A phenylalanine on a helix of the target, flanked by polar and basic side chains, marked the binding site on UPF0122 protein CLOSPI_00943, from the Terrabacteria group. Its partner was a helical minibinder of 92 residues. Every structure and binding outcome described here was computed, not measured.

Target sequence: MESSLEKKQRVNLLMDCYGDLLTEKQQMYLDYYYHDDYSLSEIAEILDVSRNAVFDNLKKAVHLLENYEEKLQLMKKHQERLDLIKRIEDDMSLEHKEIVEYLEMLRKI

Starting binder: NIADEFLEKLEQSDREDQVDIFYDFFLDFIDDIEDEFAEASSSSESAALLAEIESLFETYADAIDELGDDEDGANEVIIAFAYELKELLENA

Predicted starting complex, target first:
């Protein structure tokens, strides 16, 4: 249960990467639940559907996002680039050789 | 152990929130369950267990939907689900 916030953050990052590949309906369900933090009961009431219908749509939409990330890894690669850039920015003592090595690592991502 | 975490969450929650906690639990943890059992067992055994868990969830979700605004009835169904899930995981 402690990973609930981490899950919502992950899904929102996946939506940044892949949201345009989903239907508008799928994006709407994910936005309500993961972005805007509505409960399933609130979403069901707003959309006039059962909680089971809300759950099924969310599950399918998340599954699609995870399948895209499994194949493409755009989110993972983006995070790897940011981590490496931050390491370069934070270390004022880096020598030229070290900077070149980090730049070569960035090229391989 | 996941069922025990779910039971603890229910005990610490207001009764009016427990149906949402039931659904949140499965949205949050179904992928974690897949990963945990894929590491410990064959992919076919993991798939069968996950199908049983999903079928169990759907049965109880349908029962909750049938109860409408009956919070006490829904809470009883959710607790029964939690103990049945615990038994399923302990025998897996």
């Amino acid at each position: 249960m402690e990973s609930s916030l981490e899950k919502k953050q992950r899904v929102n990052l996946l939506m940044d990467c892949y949201g345009d590949l989903l239907t508008e309906k799928q994006q709407m369900y994910l936005d309500y639940y993961y972005h805007d933090d509505y409960s399933l009961s609130e979403i069901a009431e707003i959309l006039d559907v059962s909680r089971n219908a809300v759950f099924d749509n969310l599950k399918k939409a998340v599954h699609l996002l995870e399948n895209y990330e499994e194949k493409l890894q755009l989110m993972k690669k983006h995070q790897e680039r940011l981590d490496l850039i931050k390491r370069i920015e934070d270390d004022m003592s880096l020598e030229h050789k070290e900077i070149v090595e980090y730049l070569e690592m960035l090229r391989k991502i | 152990n996941i069922a025990d975490e779910f039971l603890e969450k229910l005990e610490q929650s207001d009764r009016e929130d427990q149906v949402d906690i039931f659904y949140d639990f499965f949205l949050d943890f179904i992928d974690d369950i897949e990963d945990e059992f894929a590491e410990a067992s064959s992919s076919s055994e993991s798939a069968a267990l996950l199908a049983e868990i999903e079928s169990l969830f759907e049965t109880y979700a349908d029962a909750i939907d049938e109860l409408g605004d009956d919070e006490d009835g829904a809470n009883e169904v959710i607790i029964a689900f939690a103990y049945e899930l615990k038994e399923l995981l302990e025998n897996a």

Each step changed the parent sequence, meaning the best binder so far, and only a variant that outperformed it was carried forward.

## Step 1

Changing F to Y at position 6, V to I at 19 and D to E at 24 left performance in silico about level. On binder helix 2, I19 still lay against target R51, while E24 touched target Y33 without the former hydrogen bond. Position 6, in helix 1, made no steady contact.

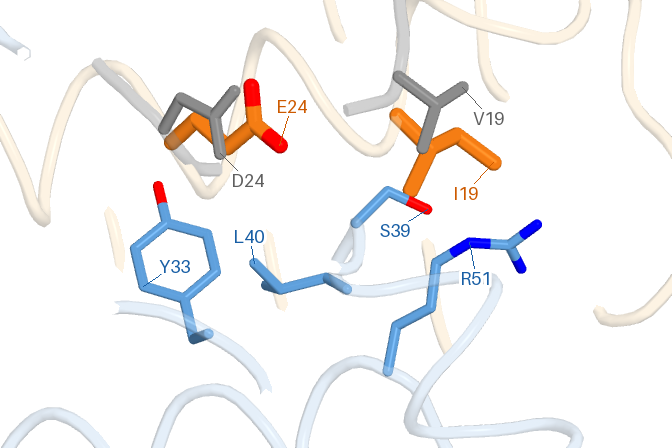
D to E at 24 and V to I at 19 near target Y33 and R51, with old side chains gray, new ones orange and target residues blue. Here and below, any dashes link polar atoms that lie close in one sampled model; the text follows the consensus of the predictions, so the two can differ.

## Step 2

With Y to W at position 23, the binder underperformed in silico. The larger ring on helix 2 still met target L40, R51 and F55, but only rested against target N52, where tyrosine had made a hydrogen bond. That loss may explain the decline.

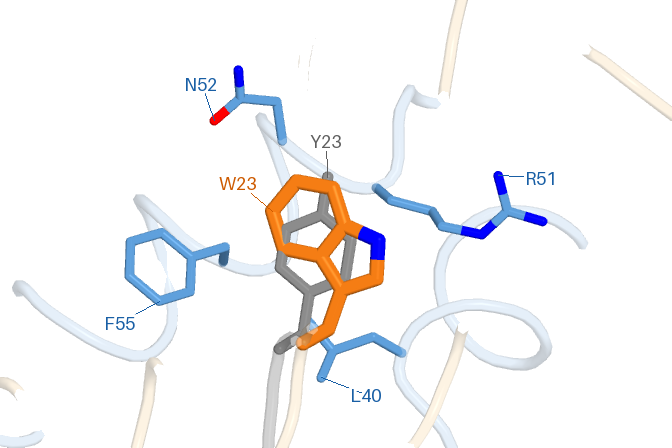
Y to W at 23 among target L40, R51, N52 and F55.

## Step 3

E to F at position 5, F to L at 29 and F to W at 57 roughly matched the parent sequence. Binder F5 reached target M1, and position 29 stayed out of contact. On helix 3, W57 met target F55 as phenylalanine had, suggesting either ring could serve.

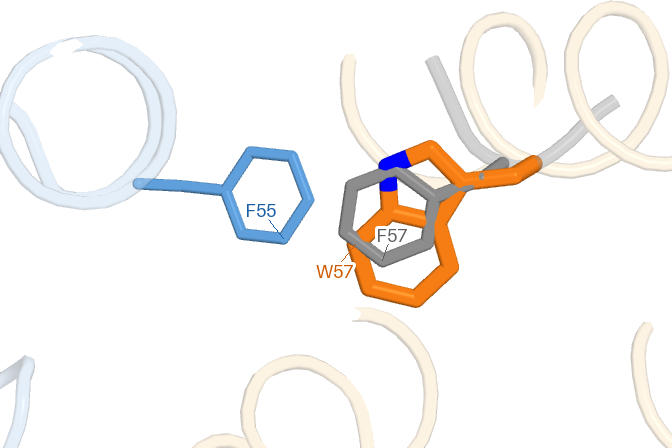
F to W at 57 beside target F55.

## Step 4

Together, E to L at position 5, L to I at 27 and I to A at 64 underperformed in silico. Residue 27, on helix 2, kept target Y33 and F55 but traded target L58 for L40. Isoleucine branches nearer the backbone and may have fitted less well, though its effect was not isolated. Binder L5 only grazed target M1, and position 64 made no contact.

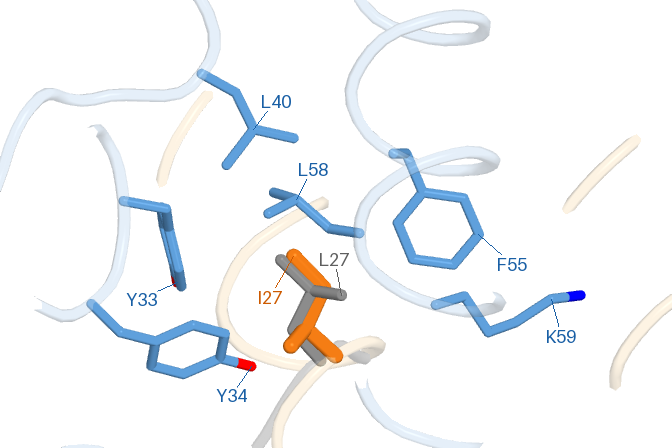
L to I at 27 near target Y33, L40, F55 and L58.

## Step 5

A variant with F to S at position 6, D to S at 28 and G to S at 68 underperformed heavily in silico. Of these binder residues, only D28 had engaged the target, hydrogen-bonding to its S4. The variant could not be placed reliably, leaving the cause open.

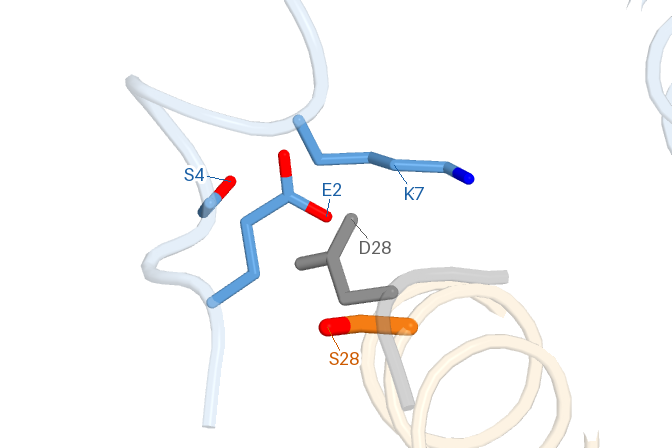
D to S at 28 near target E2, S4 and K7.

## Step 6

F to K at position 6, K to R at 9 and F to M at 29 also underperformed by a wide margin, with no dependable arrangement predicted. Binder K9 had touched target M1. Binder F6 and F29 had no steady target partners, but may have supported the fold.

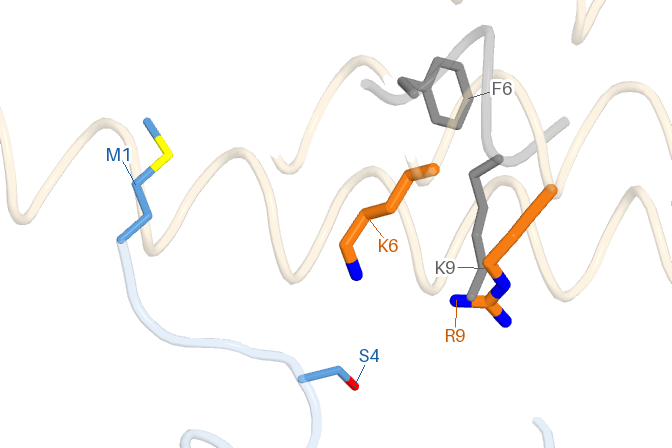
F to K at 6 and K to R at 9 near target M1 and S4.

## Step 7

The single change of D to L at position 20 greatly underperformed in silico. This helix 2 aspartate had hydrogen-bonded to the backbone and side chain of target S41. Leucine's side chain cannot do that, which plausibly explains why the binder's placement became uncertain.

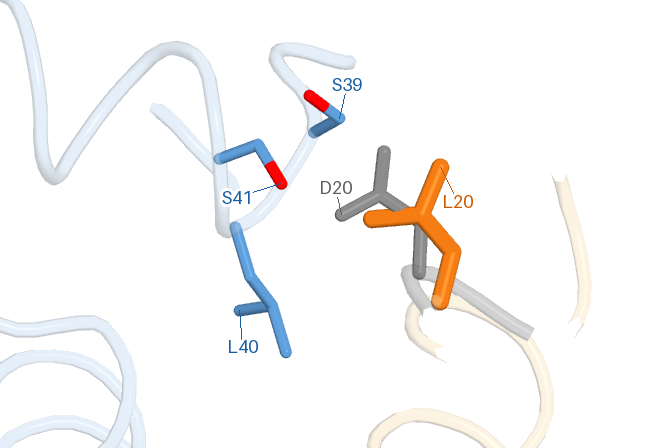
D to L at 20 beside target S39, L40 and S41.

## Step 8

Changing V to Q at position 19 made little difference in silico. Glutamine stayed against target R51 and added a hydrogen bond to it, perhaps gaining no more than it gave up in bonds to water.

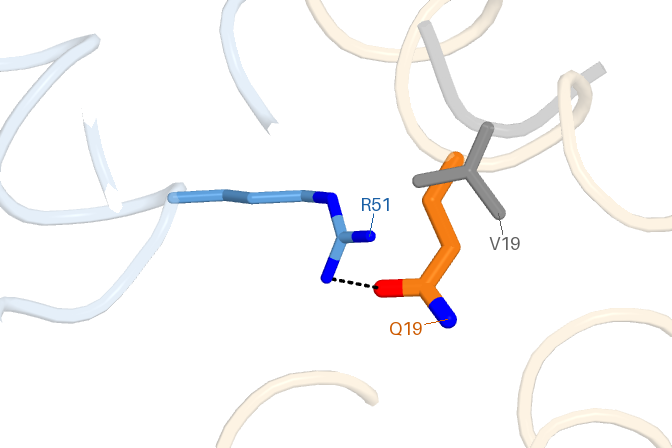
V to Q at 19 beside target R51.

## Step 9

D to Q at position 20 underperformed in silico, giving no trustworthy arrangement. Glutamine can form hydrogen bonds, so aspartate's short reach or charge probably also mattered at target S41.

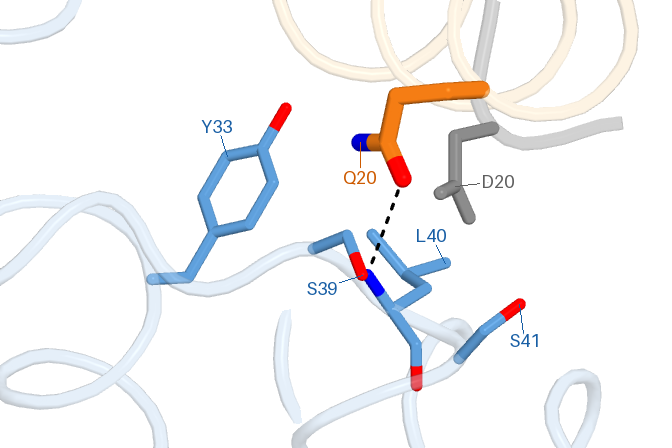
D to Q at 20 near target Y33, S39, L40 and S41.

## Step 10

The combination of V to L at position 19, F to M at 29 and D to L at 65 underperformed the parent sequence. Leucine could not replace the hydrogen bond from D65, on binder helix 3, to target N52. With the complex poorly defined, that was only one possible cause.

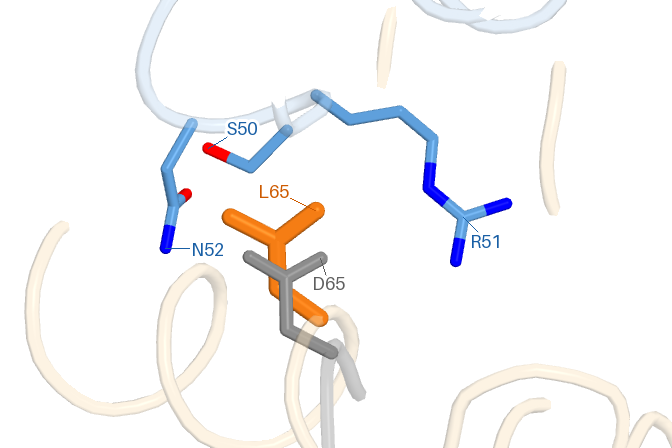
D to L at 65, overlaid on the parent's pose, near target S50, R51 and N52.

## Step 11

With F to I at position 6, Y to E at 23 and L to I at 27, the binder underperformed severely in silico and found no convincing placement. Glutamate put a charge where a ring had covered target L40 and F55, a likely cost, although the other changes could have contributed.

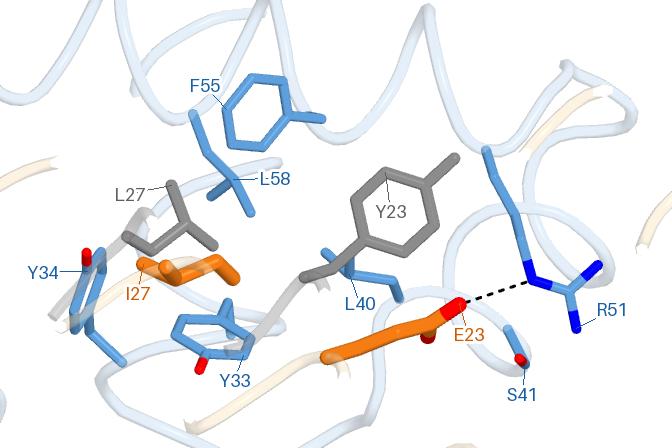
L to I at 27 and Y to E at 23 near target Y33, L40, R51 and F55.

## Step 12

Y to W at position 23, D to L at 31 and D to E at 65 outperformed the parent sequence in silico and were carried forward. On helix 2, D31 had formed a salt bridge with target K7 but sat near the like charge of target E66. L31 instead lay against target K59 and V62, exchanging mixed electrostatics for nonpolar contact.

Binder E65 swapped a hydrogen bond to target N52 for a salt bridge with target R51, and binder E34 newly engaged target K59 and H63. W23 made the same contacts as in step 2, where it underperformed alone, so the gain apparently depended on its companions.

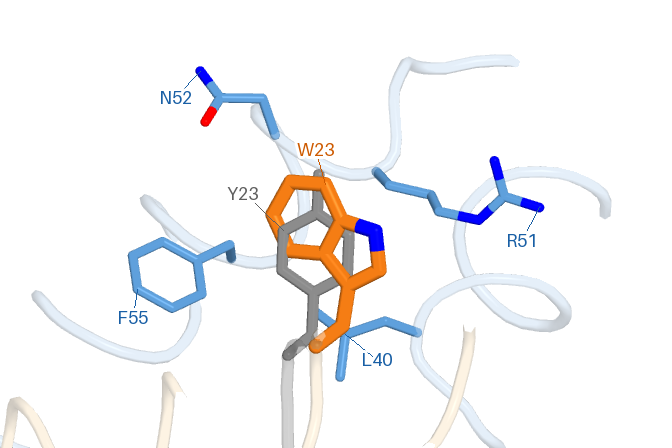
Y to W at 23 with target L40, R51, N52 and F55.

## Step 13

F to W at position 26, L to P at 31 and E to R at 65 sharply underperformed the new parent sequence, leaving no reliable complex. Proline may have disrupted helix 2, tryptophan may have crowded target F55, and arginine would have faced the like charge of target R51.

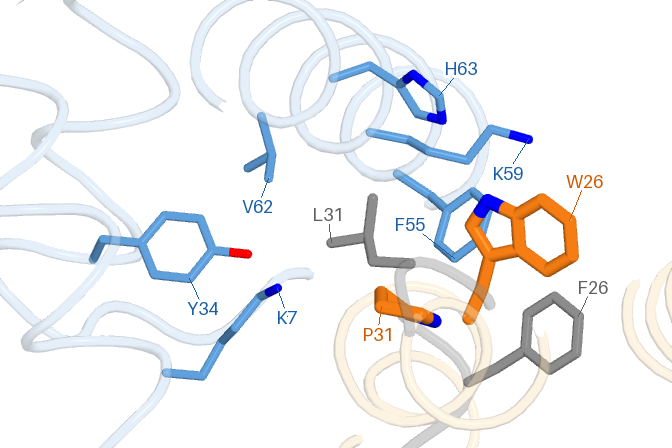
L to P at 31 and F to W at 26, overlaid on the parent's pose, near target F55, K59 and V62.

## Step 14

Reverting E to D at position 65 performed about equally in silico, so E65 stayed. Aspartate replaced the salt bridge with hydrogen bonds to target S50 and the backbone of target R51 and N52. Either acid apparently sufficed, pointing indirectly to a role for binder L31 in step 12.

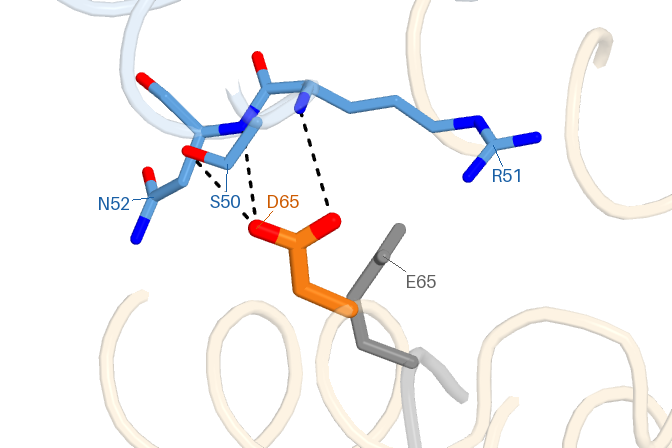
E to D at 65 beside target S50, R51 and N52.

## Step 15

Changing D to E at position 20, I to Y at 30 and L to R at 31 produced a binder that underperformed in silico. E20 kept a hydrogen bond to target S41, Y30 reached target K59 as well as F55, and R31 paired with target E66. However, R31 also approached the positive target R10, and binder E34 and E54 lost their salt bridges to target K59, possibly outweighing the gains.

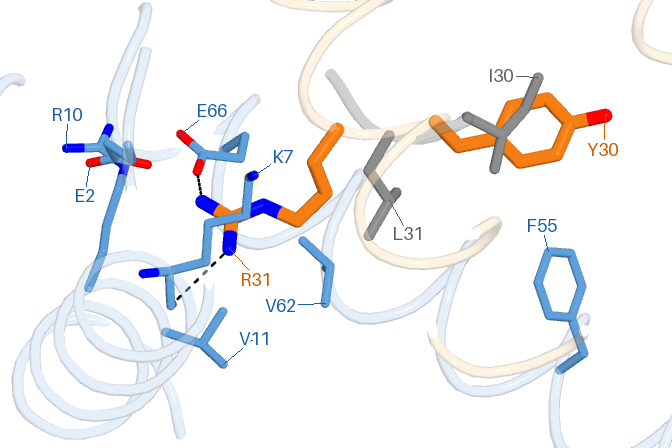
L to R at 31 and I to Y at 30 near target K7, R10, F55 and E66.

## Step 16

On its own, F to V at position 26 outperformed the parent sequence in silico and was kept. Both side chains met target F55 from helix 2, so the contacts did not explain the gain. The smaller one may have eased crowding.

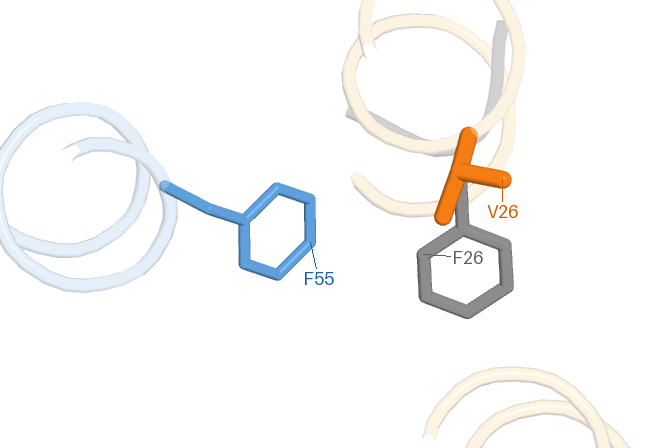
F to V at 26 beside target F55.

## Step 17

A binder with I to A at position 30, F to M at 57 and A to M at 61 outperformed in silico and became the parent sequence. On helix 3, contact with target F55 passed from position 57 to M61. Binder A30 touched target K59 as well as F55, while binder E65 gained contacts with target S50 and R51. Redistributing bulk may have allowed a closer fit, but no change was tested alone.

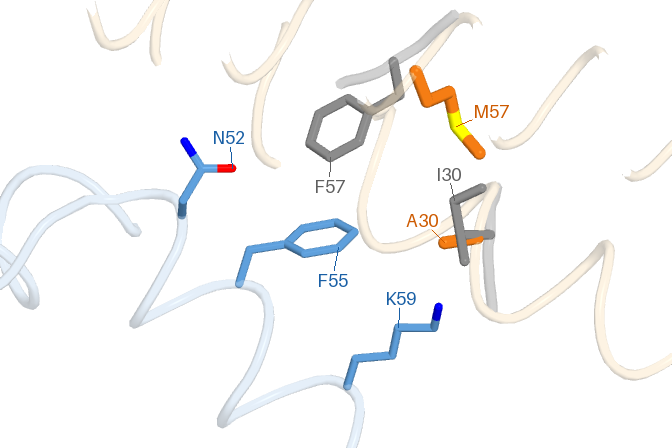
I to A at 30 and F to M at 57 near target N52, F55 and K59.

## Step 18

I to P at position 2, A to K at 38 and S to P at 41 came out about even in silico. Binder P2 touched target M1 as isoleucine had, K38 only brushed target H63 and N67, and loop position 41 remained out of contact.

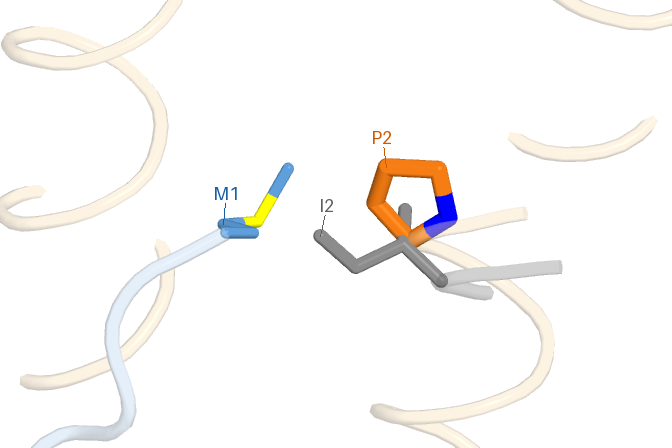
I to P at 2 beside target M1.

## Step 19

E to M at position 34, D to A at 35 and A to K at 38, all in helix 2, roughly tied with the parent sequence. M34 rested against target K59 and H63 without glutamate's polar bonds, while K38 gained a hydrogen bond to target N67 and a salt bridge with target E70. These effects may have cancelled. Position 35 made no steady contact.

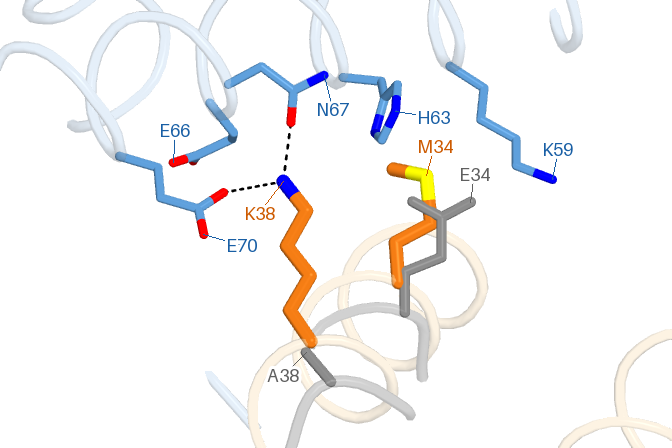
E to M at 34 and A to K at 38 near target K59, H63, N67 and E70.

## What the predictions favored

The best design came from step 17 and carried W23, V26, A30, L31, M57, M61 and E65. It far outperformed the starting binder in silico, with a confidently predicted interface.

Final binder: NIADEFLEKLEQSDREDQVDIFWDFVLDFALDIEDEFAEASSSSESAALLAEIESLMETYMDAIEELGDDEDGANEVIIAFAYELKELLENA

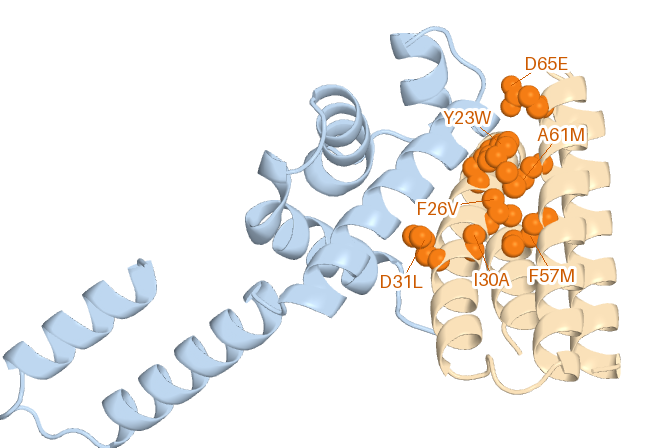
The final complex, with the target pale blue, the binder pale orange and side chains that differ from the start as orange spheres.

The predictions favored surrounding target F55 with nonpolar binder side chains: an aromatic at 23, leucine at 27, small residues at 26 and 30, and methionine at 61. Leucine at 31 extended this surface to target K59 and V62. Of the retained changes, only valine at 26 improved the design by itself.

Around that patch, the models preferred aspartate at 20 for target S41 and accepted either acid at 65 near target R51. They disfavored leucine or glutamine at 20. Combinations that removed the aromatic ring at 6 or 23, dropped the acid at 65, or placed isoleucine at 27 or proline or arginine at 31 also fared poorly, making those changes sensible to avoid, though none was isolated.